Nanobody variants against the serine/threonine-protein kinase HipA

The target is HipA, represented by this sequence: MRIAQILYKGERAGVLTQLDNGRFHFIYNEDWLNDDSKPSISLTLPKNQKEFDSETLFPFFYHLLPEGVNKRMICKTYKIDEDDAFGILLKASKIDTIGAVTIERV

The starting nanobody, numbered sequentially rather than by an antibody scheme: EVQLVESGGGLVQAGGSLRLSCAASGFLIIVYRMGWYRQAPGKQRVVVASIDQNDGTEYPDSVKGRFTISRDNAKNTVYLQMNSLKPEDTAVYYCAKPKGKDYNNPHWGQGTQVTVSS

Co-folded model of the target and the binder:
């Protein structure tokens, strides 16, 4: 099981987990969920629901992944399987590519 | 199933120190504001430390400067370091996880007894 803290503009908003069976779980931090001034991190992860489960990486995070040559370079450099979406996401998280979202491994 | 298991309590002389641990299972502590509470005989259960999701801490004046809450998110464990213990710190200490928006009715552990002799 691998766990990542998801930050929005430097604040801890939620937690993304890859379970041992390869499924993904996302959960909003309690304070973030209860603060009406804090946005959903994605339209597909709306705050009217605290937890989300998926067989594959959620679309919001999937769209943060590098593609093509950049993906191959990251996978070769850090010895990550190209099918390891979670591992790629963690390495790509040093790039602020969409809004104010960053990712820290727990 | 939510479980909180406190340990590290015991008998200590006034001025001594203890470190309490709270092992959590069935949820990720990183998601919640976690707290330590205590209950002395015949008294209400009261908060003695809390730590929020951004690692901000709060303490009542009765323990400020003597007690320190911390957590290890990788081990899913919350700690309470208690220094300069006094006989009035004698109580059962409980770890707590909030239940949704009902901040007055958290999940509790079984507690660990702390006894400070004079």
């Amino acid at each position: 099981m691998r766990i990542a803290q998801i930050l929005y503009k430097g604040e801890r908003a939620g937690v993304l987990t890859q379970l041992d069976n390869g499924r993904f779980h996302f959960i909003y931090n309690e304070d973030w969920l209860n603060d009406d001034s804090k946005p959903s991190i994605s339209l597909t992860l709306p705050k009217n629901q605290k937890e989300f489960d998926s067989e594959t990486l959620f679309p919001f995070f999937y769209h943060l992944l590098p593609e093509g040559v950049n993906k191959r370079m990251i996978c070769k450099t850090y010895k990550i399987d190209e099918d390891d979406a979670f591992g790629i996401l963690l390495k790509a998280s040093k790039i602020d590519t969409i809004g104010a979202v960053t990712i820290e491994r727990v | 199933e939510v479980q909180l298991v406190e340990s590290g309590g015991g008998l200590v002389q006034a001025g001594g120190s203890l470190r309490l641990s709270c092992a959590a299972s069935g949820f990720l502590i990183i998601v919640y504001r976690m707290g330590w509470y205590r209950q002395a005989p015949g008294k209400q259960r009261v908060v003695v430390a809390s730590i929020d999701q951004n690692d901000g801490t709060e303490y009542p004046d009765s323990v400020k400067g003597r007690f320190t809450i911390s957590r290890d998110n990788a081990k899913n464990t919350v700690y309470l370091q208690m220094n300069s213990l006094k006989p009035e710190d004698t109580a059962v200490y409980y770890c707590a996880k909030p239940k949704g928006k009902d901040y007055n009715n958290p999940h509790w552990g079984q507690g660990t007894q702390v006894t400070v002799s004079s």

All structures and binding outcomes here were predicted by computation, and none was measured.

The first variant combined I30L in the binder's CDR1 loop with Q53A in CDR2. I30 had rested on target strand residues Q5 and V15, while Q53 touched target N29 and D31 and made a backbone hydrogen bond to R12. The variant ranked better, and both edits were kept. L30 lay against V15 and V106, and A53 retained the R12 bond and N29 contact, although binder Y32 lost its hydrogen bond to target K50. The long glutamine seemed dispensable, but neither edit could be credited alone.

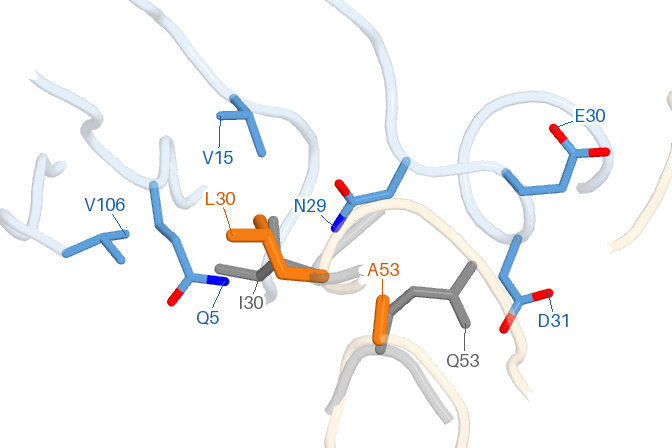
I30L and Q53A near target Q5, V15, N29, D31 and V106, with old side chains gray, new ones orange and target residues blue. These views use one predicted model apiece and draw its polar contacts as dashes; the text goes by what most predictions agree on, which may be fewer bonds.

V31I and R33H were tried together in CDR1. V31 had nestled against target V15, I27 and N29, its backbone hydrogen-bonded to that of E30, and R33 formed a salt bridge with target D31. Predicted binding was greatly reduced, and no reliable pose emerged. Crowding at position 31 or loss of the charge pair could have been responsible.

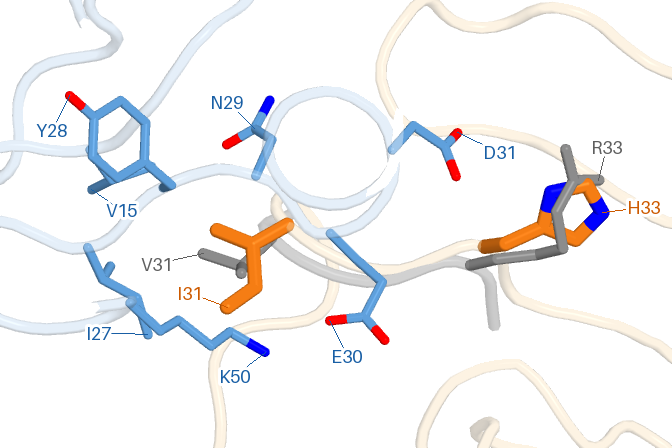
V31I and R33H with target V15, I27, N29, E30 and D31.

L30R replaced the leucine lying on target V15 and V106. This variant ranked far worse than the best design so far and could not be placed with confidence. Two valines probably offered a charged side chain little compensation for the water it would have to shed.

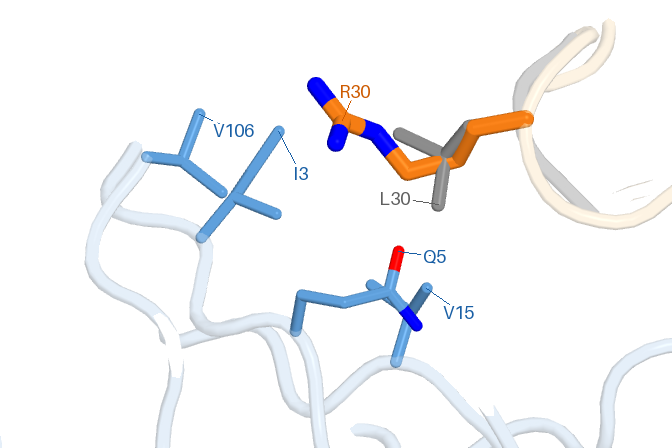
L30R beside target I3, Q5, V15 and V106.

A53K put lysine where alanine had touched target N29 and bonded through the backbone to R12. Predicted binding fell sharply, leaving the bound arrangement uncertain. Since glutamine had fitted here, length alone seemed a weak explanation, and positive charge near R12 may have mattered more.

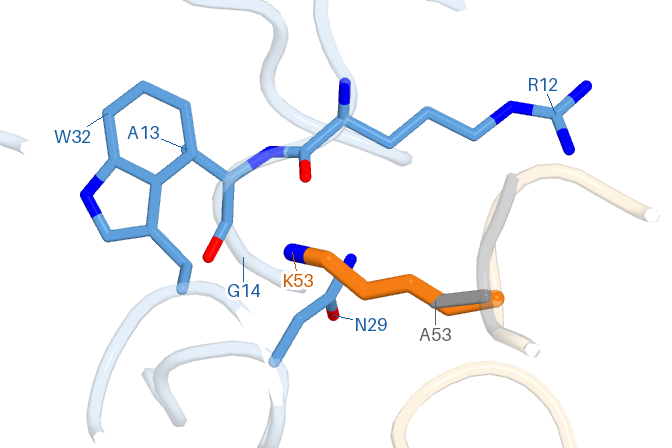
A53K, laid onto the earlier design's pose, near target R12, N29 and W32.

In CDR2, D52N neutralized an aspartate that sat close to the similarly negative target D31. Predicted binding was essentially unchanged, and the edit was not kept. N52 only grazed D31, suggesting that any repulsion it relieved had cost little.

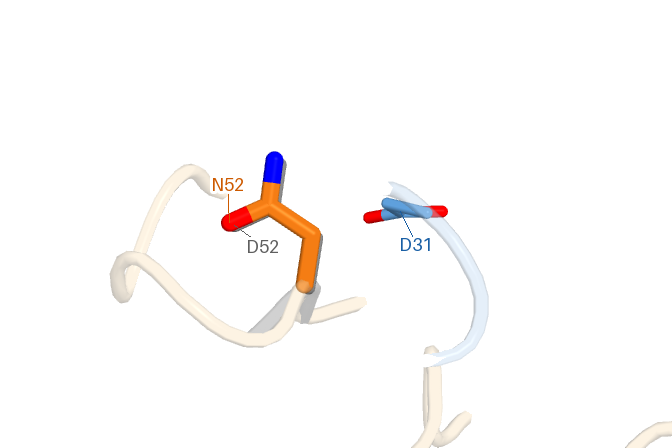
D52N next to target D31.

V31Y introduced an aromatic ring where valine met target V15, I27 and N29. It ranked far worse, with no dependable model of the complex. Tyrosine was probably too large for a spot where the binder's backbone approached target E30 closely enough to hydrogen-bond.

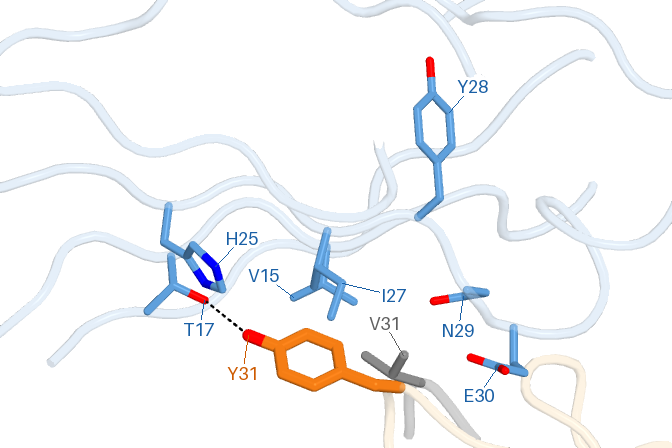
V31Y among target V15, T17, H25, I27, N29 and E30.

Another variant paired L30F with Y32L. Binder L30 had contacted target V15 and V106, and Y32 had lain against target E30 and K50. A large reduction in predicted binding followed, and the binder found no convincing placement. Either extra bulk at position 30 or loss of the ring at 32 might explain it.

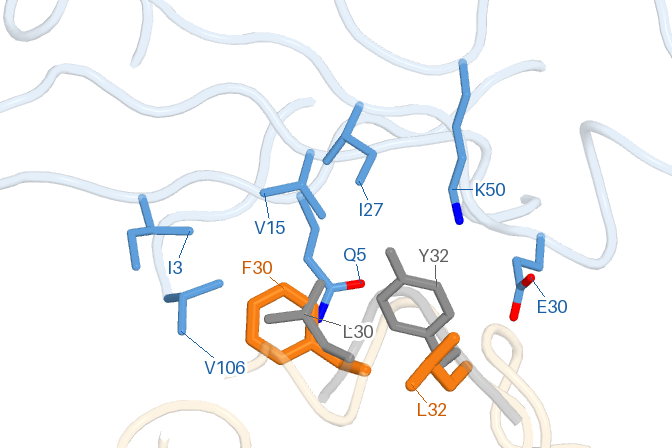
L30F and Y32L with target Q5, V15, E30, K50 and V106.

V31K and Y32W changed both the valine on target V15, I27 and N29 and the tyrosine on target E30 and K50. The pair ranked far worse and gave no trustworthy contacts. Burying lysine against nonpolar side chains was a plausible cost, though the larger tryptophan could have contributed.

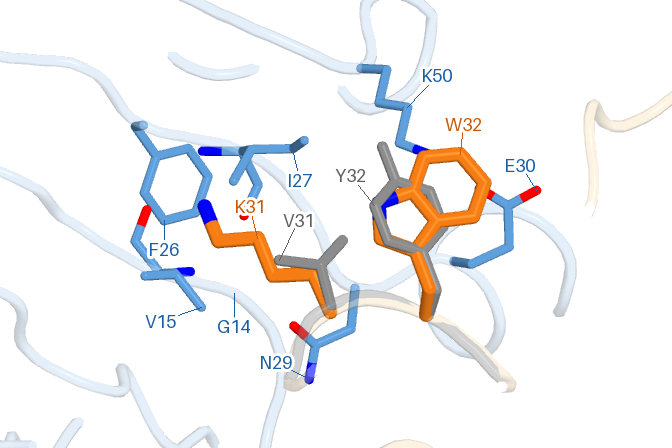
V31K and Y32W, laid onto the earlier design's pose, near target V15, I27, N29, E30 and K50.

N54Q lengthened a CDR2 side chain that hydrogen-bonded to the backbone of target R12. Predicted binding improved, making this the best design so far. Q54 kept that bond, leaned against R12 and added a hydrogen bond to target D31, so the extra methylene apparently let it span strand and helix. Elsewhere, binder Y32 regained its bond to target K50, while L30 left target V106 and R33 lost its salt bridge to D31.

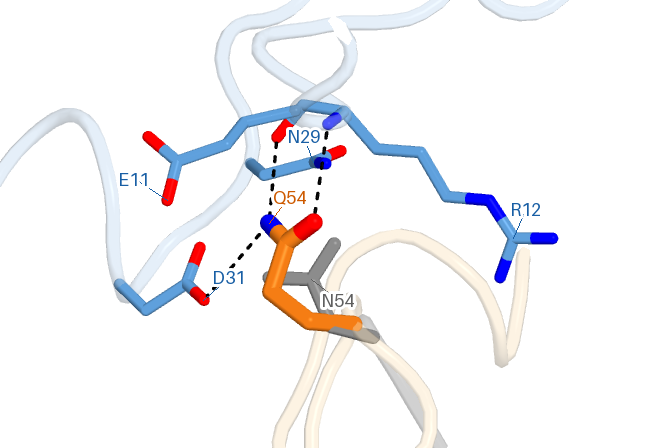
N54Q with target E11, R12, N29 and D31.

Next came Y32H with R33F. Y32 had contacted target E30 and K50, hydrogen-bonding to the latter, whereas R33 now only brushed E30. The variant ranked far worse, without a credible pose. Histidine may have been too short to replace tyrosine, but its effect could not be separated from that of phenylalanine.

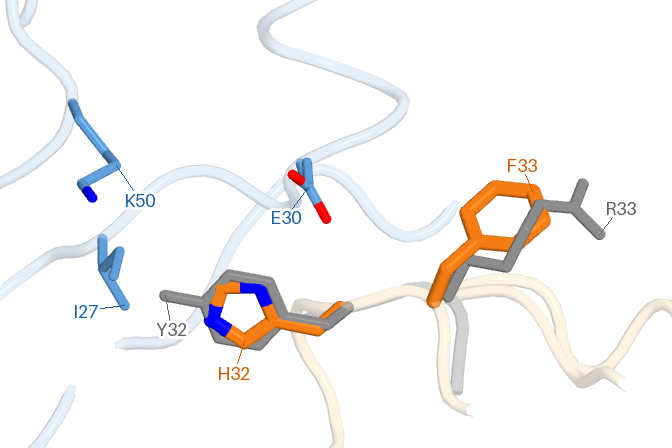
Y32H and R33F near target I27, E30 and K50.

D55Y replaced the CDR2 aspartate that formed a salt bridge with target R12. The ranking stayed about level, and D55 was retained. Y55 hardly reached R12, binder A53 lost its bond there, and both V31 and A53 lost contact with target N29. A new backbone hydrogen bond from binder L30 to N29 and a restored salt bridge from binder R33 to target D31 may have compensated.

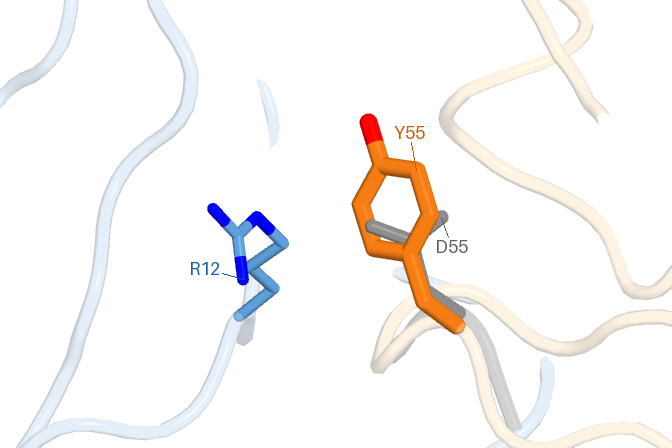
D55Y beside target R12.

L28P altered a CDR1 leucine in only glancing contact with target I3, V15 and T17. Predicted binding was much reduced. P28 skimmed target I27, binder L30 shifted from target Q5 to V106, and Y32 lost its hydrogen bond to target K50. The leucine's own contacts could not explain so large a loss, so proline's constrained backbone may have distorted the loop.

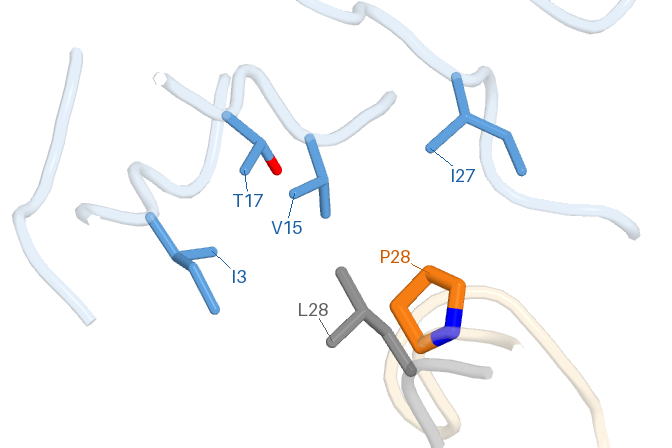
L28P with target I3, V15, T17 and I27.

L28V shortened that same lightly engaged leucine, while A53L enlarged the alanine by target R12 and N29. Together they ranked far worse, and their position on the target was unresolved. A branched side chain might have crowded position 53, or valine might have changed the shape of CDR1.

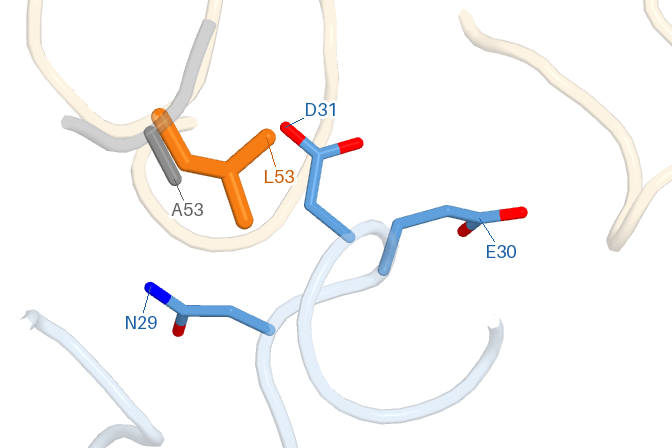
A53L near target N29, E30 and D31.

Y32S removed the ring that rested on target E30 and K50, along with its hydrogen bond to K50. This ranked worse. S32 hydrogen-bonded to E30, and binder R33 and K97 gained salt bridges to target D31 and E30, respectively. These polar contacts apparently could not replace a broad ring lying along the target's side chains.

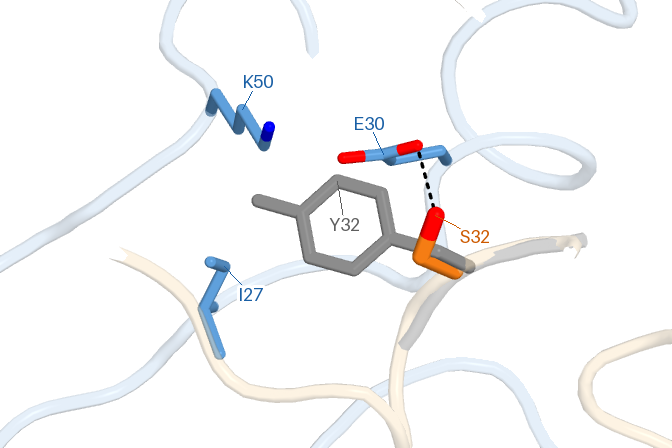
Y32S with target I27, E30 and K50.

In CDR3, P98I replaced a proline that sat against target E30. Predicted binding improved, and the edit was carried forward. I98 itself scarcely met E30, but binder G100 gained a backbone hydrogen bond to it. The benefit was probably indirect, with removal of proline letting the loop settle differently.

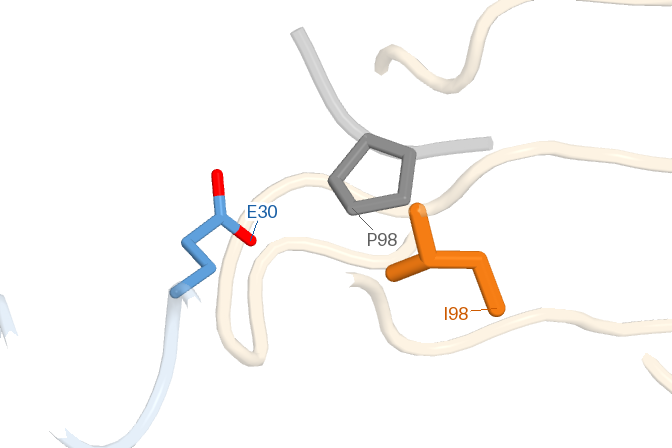
P98I beside target E30.

Y32A trimmed the tyrosine on target E30 and K50 to a methyl side chain. Against the best design so far, it ranked far worse. A32 made little contact with E30, and the bonds from binder Q54 to target D31 and from G100 to E30 disappeared. The R33 and K97 salt bridges appeared again, and binder L30 reached target V106, without making up the loss. As with serine, the missing ring was the likely cause.

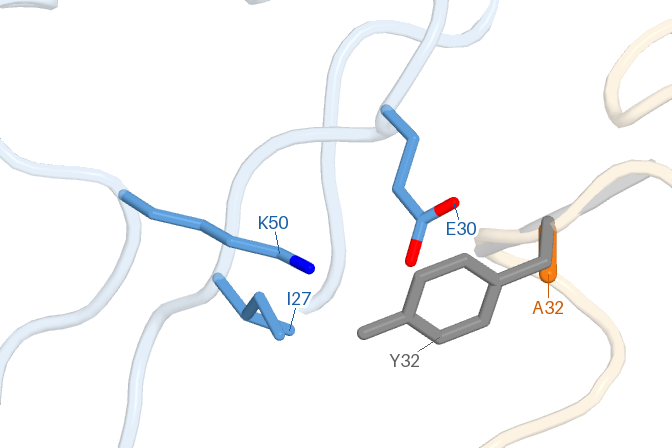
Y32A near target I27, E30 and K50.

V31A shrank the valine seated on target V15, I27 and N29. Predicted binding was reduced. A31 preserved the backbone bond to target E30 but lost the packing. Taken with the tyrosine result, this suggested a small space that valine filled well.

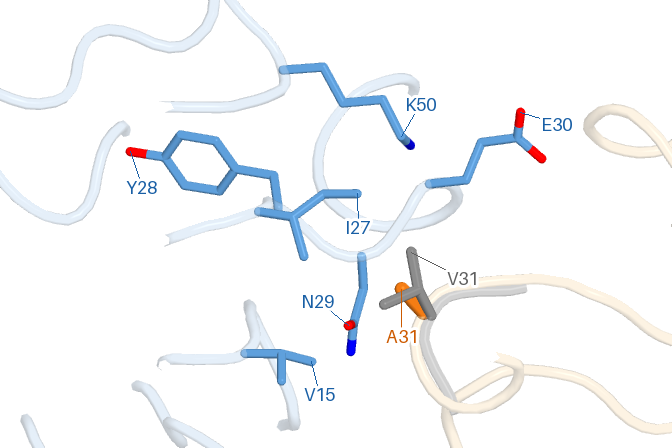
V31A among target V15, I27, N29 and E30.

L30Y and D55K changed the leucine on target Q5 and V15 and the aspartate paired with target R12. The variant ranked far worse and yielded no reliable complex. Tyrosine may have been too bulky, or lysine may have been repelled by R12, and the combination left the cause open.

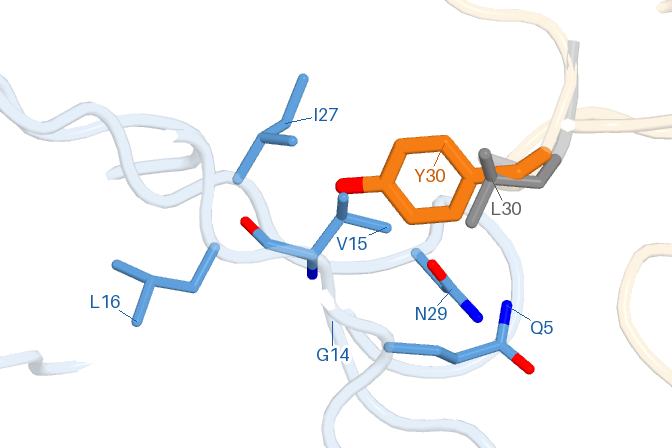
L30Y, laid onto the earlier design's pose, near target Q5, V15, I27 and N29.

The best design overall carried I30L, Q53A, N54Q and P98I. It ranked far better than the start, with a moderately confident predicted interface. Its sequence was: EVQLVESGGGLVQAGGSLRLSCAASGFLILVYRMGWYRQAPGKQRVVVASIDAQDGTEYPDSVKGRFTISRDNAKNTVYLQMNSLKPEDTAVYYCAKIKGKDYNNPHWGQGTQVTVSS

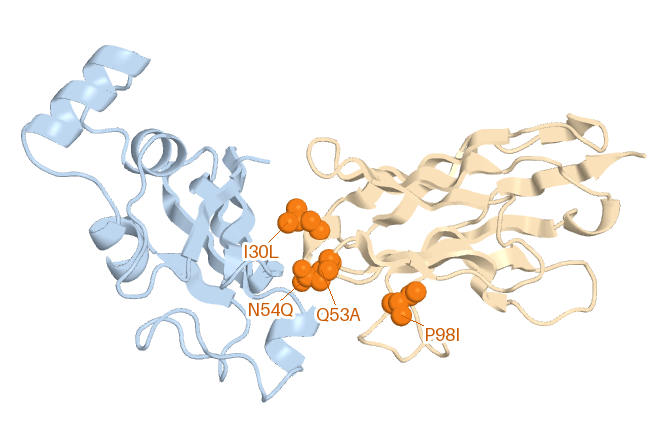
The final complex, with the target pale blue, the binder pale orange and side chains that differ from the start shown as orange spheres.

The predictions favored a binder anchored by CDR1, with an aliphatic residue such as leucine at 30 on target Q5 and V15, a compact valine at 31 against target V15, I27 and N29, and tyrosine at 32 across target E30 and K50. In CDR2 they favored a small, neutral residue at 53 and glutamine at 54 linking target R12 and D31, while the negative charge at either 52 or 55 could be given up. In CDR3, isoleucine at 98 was preferred to proline, probably because it let the loop backbone reach target E30. They argued against positive charge at binder positions 30 and 53, proline at 28, a much larger or smaller residue at 31, and trading the ring at 32 for a small side chain, even when new salt bridges came with it.